The target, a DUF1905 domain-containing protein from Actinomycetes: MDSVHFDAPLELLPWGRNTYTVLYLDDLLEDAVAAAGTRRIEGTIEGVEVNLGVNRADVTPRPFCYVGAALQRRLRATAGDVVTCRLRPADPDHVPLADDVRAALEEAGRLSAFQRRRPAQRRQDLQPIEDAARDATRRSRIEALVRSLAPTDRAP

The starting minibinder, 91 residues long: MEIVSPKWRAVARMRRAADGRMEGDALLTLEEVLTDEEIMEALDFVIAEIDGARRIVLKLPEGQELSPEVRDELTRFAAYNGVRLEFERAR

The site has two parts. Target strands and loops present the aromatic Trp15, Tyr20, Phe64 and Tyr66, the basic Arg39 and Arg40, and a loop through Asn55, Arg56, Ala57 and Asp58. A target helix adds Ala120, Gln121, Arg123 and Gln124. The starting binder lays its first strand against that helix and makes most of its other contacts through its own two helices. All structures and binding effects here are inferred by computation, not observed. Each step mutates the incumbent, meaning the best binder so far.

Step 1 pairs p.Val4His with p.Ser5Phe, and the variant underperforms the starting design in silico. In the binder's first strand, Val4 makes a backbone hydrogen bond to target Gln121, and Ser5 lies against target Gln124. Two rings may be hard to accommodate there, but the variant cannot be placed reliably, so that is conjecture. Neither mutation is kept.

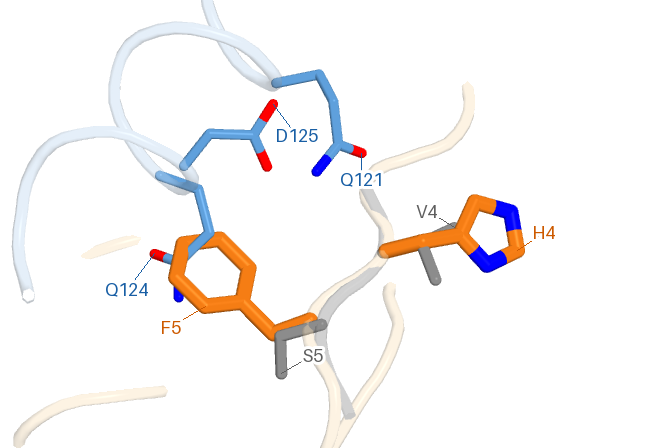
Mutations p.Val4His and p.Ser5Phe overlaid on the earlier pose, with old side chains gray, new ones orange, and target Gln121, Gln124 and Asp125 blue. Each close-up shows one of several predicted models, with close polar atoms joined by dashes; the text follows the consensus of the predictions, so the two can differ.

Step 2 introduces p.Ile47His and p.Ala53Leu, and the result is expected to be a much stronger binder. Ile47, in the binder's first helix, has no lasting contact with the target, whereas His47 rests against target Arg39 and hydrogen-bonds to it. Binder loop position 53 stays out of contact. Elsewhere, binder Glu73 and Asn81 gain hydrogen bonds to the backbones of target Arg17 and Arg56, respectively. A polar ring plausibly suits the arginine's surroundings, though its contribution is not isolated. Both mutations enter the incumbent.

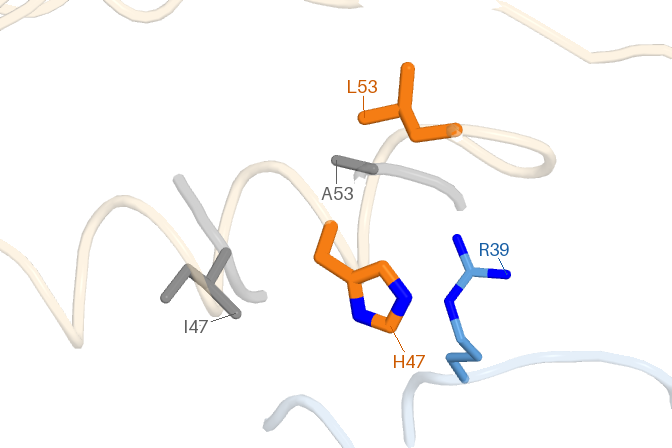
Mutations p.Ile47His and p.Ala53Leu, shown with target Arg39.

With p.Ile3Lys and p.Asp36Pro, step 3 underperforms badly in silico. Binder Ile3 normally sits against target Ala120 and Gln124, while Asp36 only grazes target Asn18. The variant has no dependable pose. Lysine may spoil a nonpolar contact, and proline may disturb the binder's first helix. The incumbent stands.

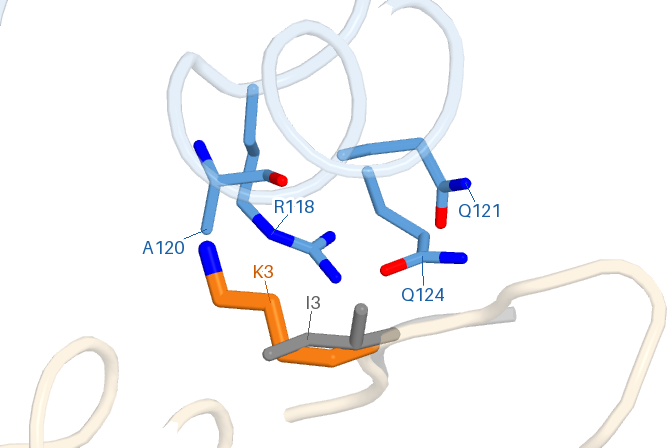
Mutation p.Ile3Lys on the earlier pose, beside target Arg118, Ala120, Gln121 and Gln124.

Step 4, p.Glu2Asp with p.Asp51Thr, is expected to give a weaker binder and is dropped. Either acid at binder position 2 just brushes target Gln121. In the binder loop, Thr51 loses the marginal contact of Asp51 with target Arg39. Removing a negative charge near that arginine could be the cost, despite a new hydrogen bond from binder Glu69 to the target Arg17 backbone.

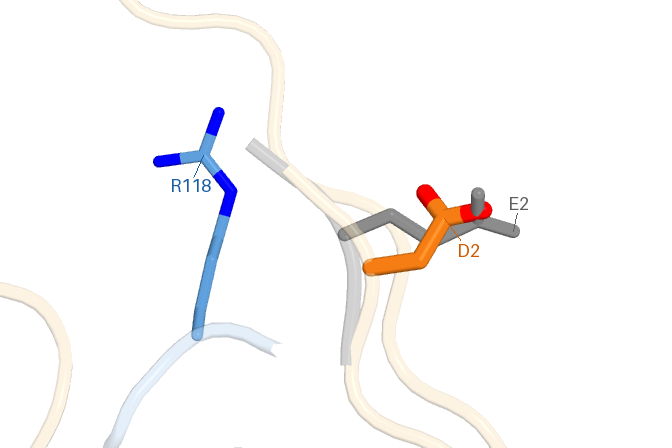
Mutation p.Glu2Asp, shown with target Arg118.

Step 5 combines p.Met1Ile and p.Tyr80His and underperforms by a wide margin in silico. Tyr80, on the binder's second helix, covers target Arg56, Ala57 and Asp58; the smaller histidine reaches only Asp58. Binder Glu73 also lets go of target Gly16 and Arg17. Ile1 does settle against target Arg118, but the lost loop contacts probably matter more. The pair is discarded.

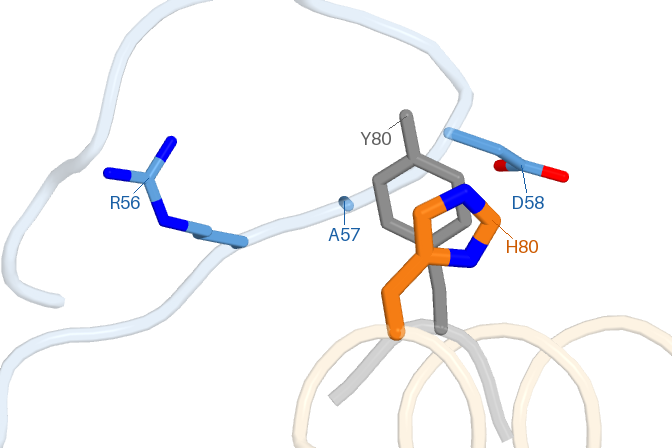
Mutation p.Tyr80His beside target Arg56, Ala57 and Asp58.

In step 6, p.Trp8Leu and p.Met40Leu yield what is expected to be a weaker binder, leaving the incumbent unchanged. Binder Leu40 keeps the methionine's contact with target Tyr66 and adds target Trp15 and Tyr20. However, Leu8 in the binder's second strand cannot reach target Gln124 as tryptophan does, and binder Phe45 parts from target Arg123. The losses along the target helix seem to outweigh the extra packing.

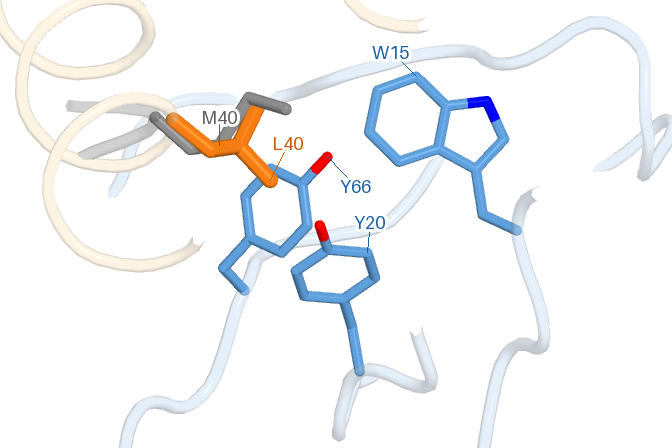
Mutation p.Met40Leu among target Trp15, Tyr20 and Tyr66.

Step 7 makes p.Met1Arg and p.Glu2Phe, which together underperform severely in silico and are not retained. The original binder residues only skim target Arg118, Ala120 and Gln121, and no trustworthy pose emerges for the variant. Such light contacts do not explain the drop, although a more positive binder terminus might be repelled by target Arg118.

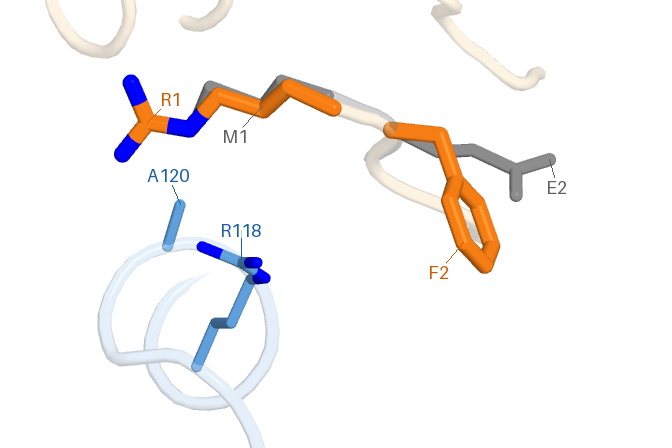
Mutations p.Met1Arg and p.Glu2Phe, with target Arg118 and Ala120.

The step 8 variant, carrying p.Glu49Asp and p.Ile50Phe, is expected to be a weaker binder. Glu49 in the binder's first helix forms salt bridges with target Arg40 and Arg123. Aspartate keeps Arg123 but loses Arg40, presumably because it is a methylene shorter. Binder Phe50 adds only glancing contacts with target Arg39 and Arg118. The incumbent holds.

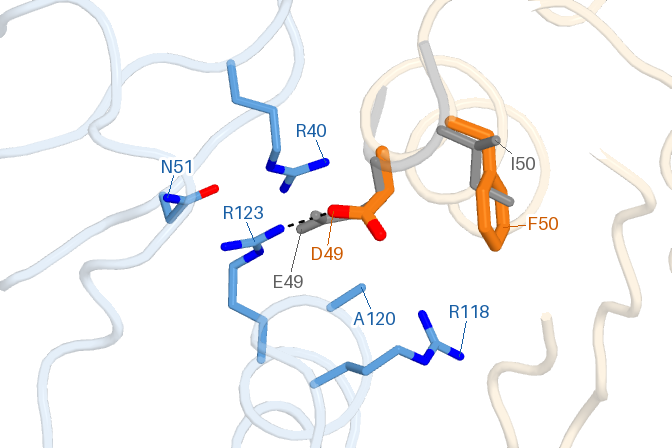
Mutations p.Glu49Asp and p.Ile50Phe, with target Arg40, Asn51, Arg118, Ala120 and Arg123.

Step 9 tries p.Ile3His with p.Glu49Gln and greatly underperforms in silico, so both are set aside. The variant's placement is uncertain. Still, glutamine lacks the charge behind the salt bridges to target Arg40 and Arg123, and histidine puts a polar ring where isoleucine meets target Ala120 and Gln124. Either could be responsible.

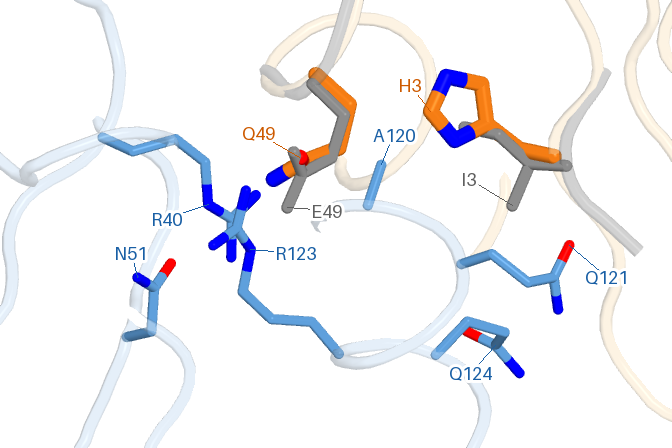
Mutations p.Ile3His and p.Glu49Gln on the earlier pose, with target residues including Arg40, Ala120, Arg123 and Gln124.

Step 10 brings p.His47Glu and p.Phe77Met and performs about level with the incumbent in silico. Binder Glu47 gives up the hydrogen bond to target Arg39 and hardly meets it. On the binder's second helix, Met77 retains target Trp15 and Tyr66 but loses Asn55 and Phe64. Favorable charge and a flexible hydrophobic chain may compensate, though the contacts alone do not explain the tie. Neither mutation is adopted.

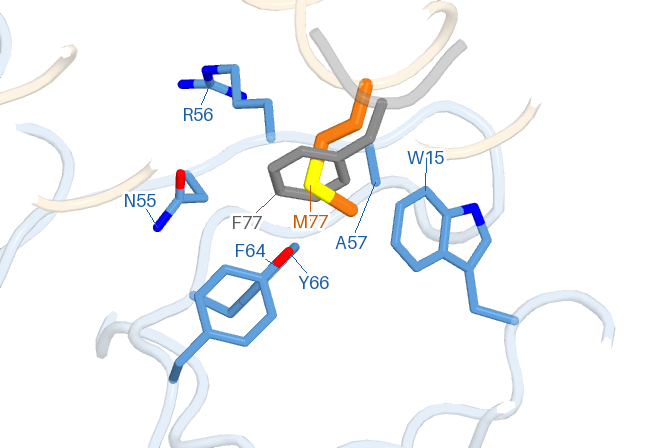
Mutation p.Phe77Met, with target residues including Trp15, Asn55, Phe64 and Tyr66.

For step 11, p.Met1Val and p.Asn81Ile are expected to make a much weaker binder. Asn81, in the binder's second helix, lies against target Arg56 and hydrogen-bonds to its backbone, which an isoleucine side chain cannot do. That looks more costly than altering the peripheral Met1, but without a reliable pose it remains an inference. The incumbent stays.

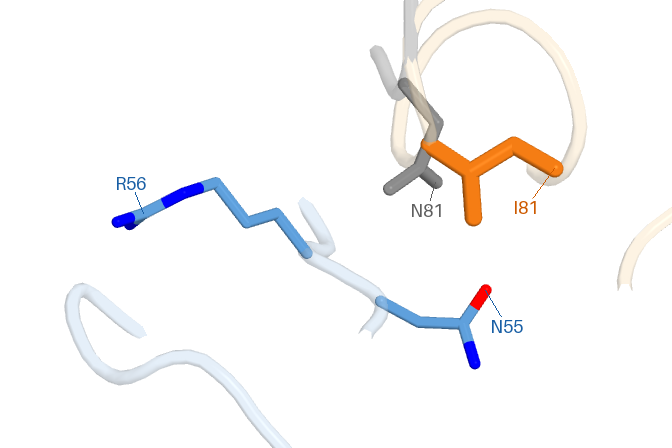
Mutation p.Asn81Ile on the earlier pose, near target Asn55 and Arg56.

Step 12 introduces p.Asp44Met and p.Ala48Ile and far outperforms the incumbent in silico. Both lie in the binder's first helix. Asp44 hydrogen-bonds to target Asn55 and touches Tyr66; methionine trades that bond for packing against target Trp15, Asn55 and Tyr66. Ala48 meets target Arg40, whereas isoleucine covers target Arg39 and Gly53. Binder Glu37 also reaches target Tyr20 and Tyr66, while binder His47, Glu49 and Phe77 each shed some packing. Larger nonpolar side chains probably fill this surface better and avoid burying an acid beside aromatic rings. The pair shares the credit and is carried forward.

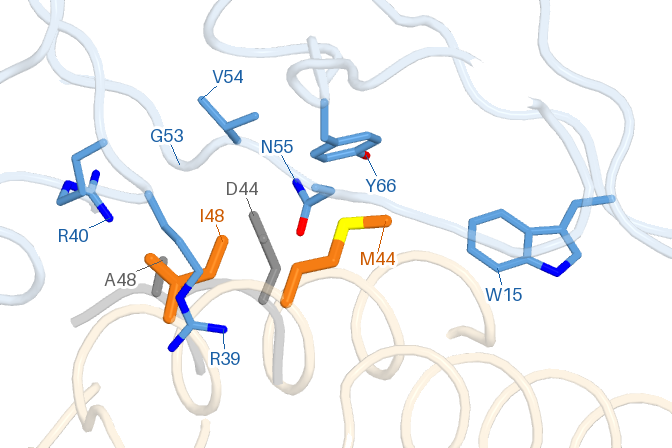
Mutations p.Asp44Met and p.Ala48Ile, with target residues including Trp15, Arg39, Gly53, Asn55 and Tyr66.

In step 13, p.Val4Leu with p.Tyr80Met underperforms heavily in silico and is rejected. Binder Leu4 preserves the backbone hydrogen bond to target Gln121, and Met80 still touches target Arg56, Ala57 and Asp58, so the local contacts offer little explanation. Farther away, new hydrogen bonds appear, but binder Glu37 leaves target Tyr20 and Tyr66. Perhaps the rigid ring of Tyr80 helps seat the whole binder.

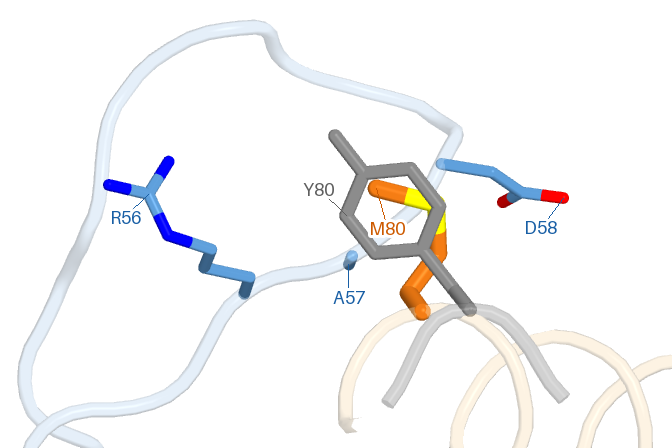
Mutation p.Tyr80Met beside target Arg56, Ala57 and Asp58.

Step 14 combines p.Leu27Asp and p.Val70Phe, and this variant is expected to be a stronger binder. Position 27, in the binder's third strand, has no persistent target contact with either residue. On the binder's second helix, Val70 grazes target Asn18, and phenylalanine grazes Tyr20 as well. Binder Asp36 now rests on target Asn18, while Ile48 loses its packing with target Arg39. The benefit may be indirect, since these contacts hardly account for it. Both mutations join the incumbent.

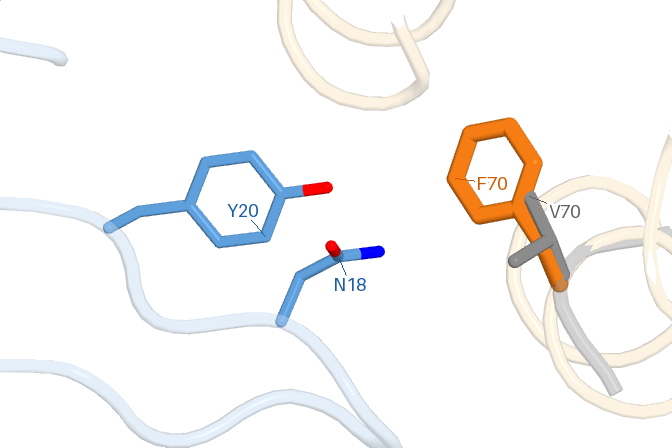
Mutation p.Val70Phe near target Asn18 and Tyr20.

Step 15, p.Phe70Val with p.Phe77Asn, underperforms in silico and is not kept. Binder Asn77 still touches target Trp15 but exchanges packing on Ala57 for a hydrogen bond to the Asp58 backbone. Binder Asp36 and Met40 lose target Asn18 and Tyr20, respectively. A small amide probably suits the tryptophan less well than a hydrophobic group does, although restoring valine at position 70 could also contribute.

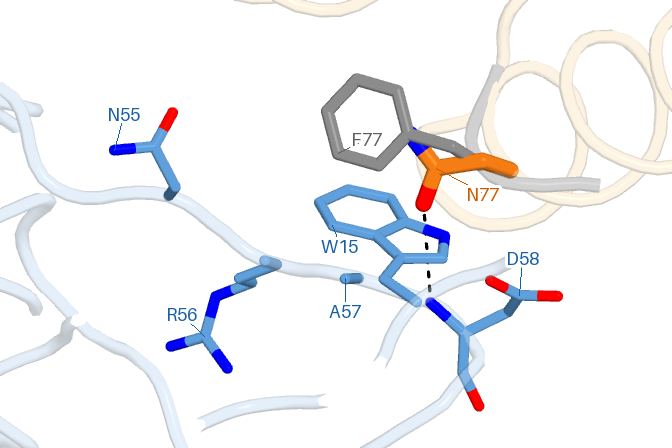
Mutation p.Phe77Asn, with target Trp15 and Asn55 through Asp58.

With p.Glu41Asn and p.Tyr80Ser, step 16 is expected to produce a far weaker binder. In the binder's first helix, Asn41 scarcely reaches target Tyr66, against which glutamate rests. Binder Ser80 keeps target Ala57 and hydrogen-bonds to the Asp58 backbone but no longer covers Arg56. Binder Glu37 and Met44 also lose target Tyr20 and Phe64, respectively. New contacts elsewhere apparently cannot replace the lost surface, and the incumbent remains.

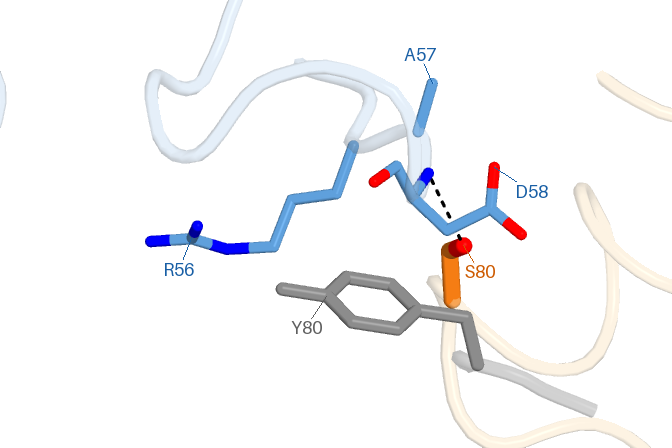
Mutation p.Tyr80Ser beside target Arg56, Ala57 and Asp58.

Step 17 pairs p.Met1Trp with p.Met40Arg and underperforms in silico. Binder Trp1 lies on target Arg118, as methionine does. The binder's new Arg40 keeps target Trp15 and Tyr20 and adds hydrogen bonds to target Asn18 and Tyr20. However, binder Asp36 loses target Asn18, and Met44 loses target Phe64. The arginine may simply displace an existing partner while paying to bury its charge. Neither mutation is retained.

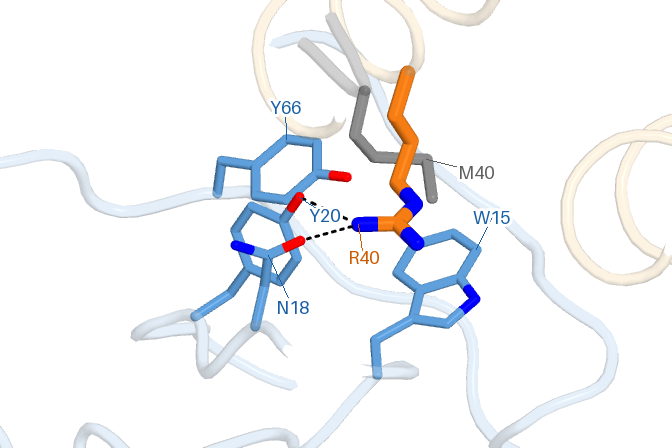
Mutation p.Met40Arg among target Trp15, Asn18, Tyr20 and Tyr66.

The best design overall is the incumbent from step 14: MEIVSPKWRAVARMRRAADGRMEGDADLTLEEVLTDEEIMEALMFVHIEIDGLRRIVLKLPEGQELSPEFRDELTRFAAYNGVRLEFERAR

It carries p.Leu27Asp, p.Asp44Met, p.Ile47His, p.Ala48Ile, p.Ala53Leu and p.Val70Phe. Its interface is modelled with confidence, and it is expected to be a much stronger binder than the starting design.

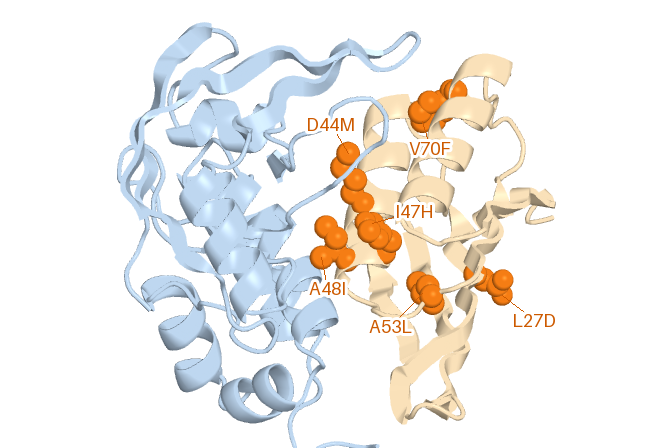
The final complex, with the target pale blue, the binder pale orange, and side chains that differ from the start as orange spheres.

Because mutations come in pairs, preferences at single positions are inferences. The predictions favor a hydrophobic center, with binder Met40, Met44 and Phe77 against the target's aromatic patch around Trp15, and binder Ile48 over target Gly53. Methionine appears tolerable at binder position 77. For the target loop from Arg56 to Asp58, they favor binder Tyr80 over histidine, methionine or serine, with Asn81 supplying a hydrogen bond to the backbone. Along the target helix, they favor keeping the binder's aliphatic Ile3, its bulky Trp8 and the backbone bond from Val4.

Around that center, the favored partners are polar and complementary in charge. Binder Glu49 has the length and charge to bridge target Arg40 and Arg123, while binder His47 and Asp51 engage target Arg39. Binder Glu69 and Glu73 hold the target loop at Arg17, and binder Arg76 pairs with target Asp58. The predictions argue against shortening or neutralizing Glu49, adding positive charge to the binder's first strand, and trading broad nonpolar packing for an extra hydrogen bond.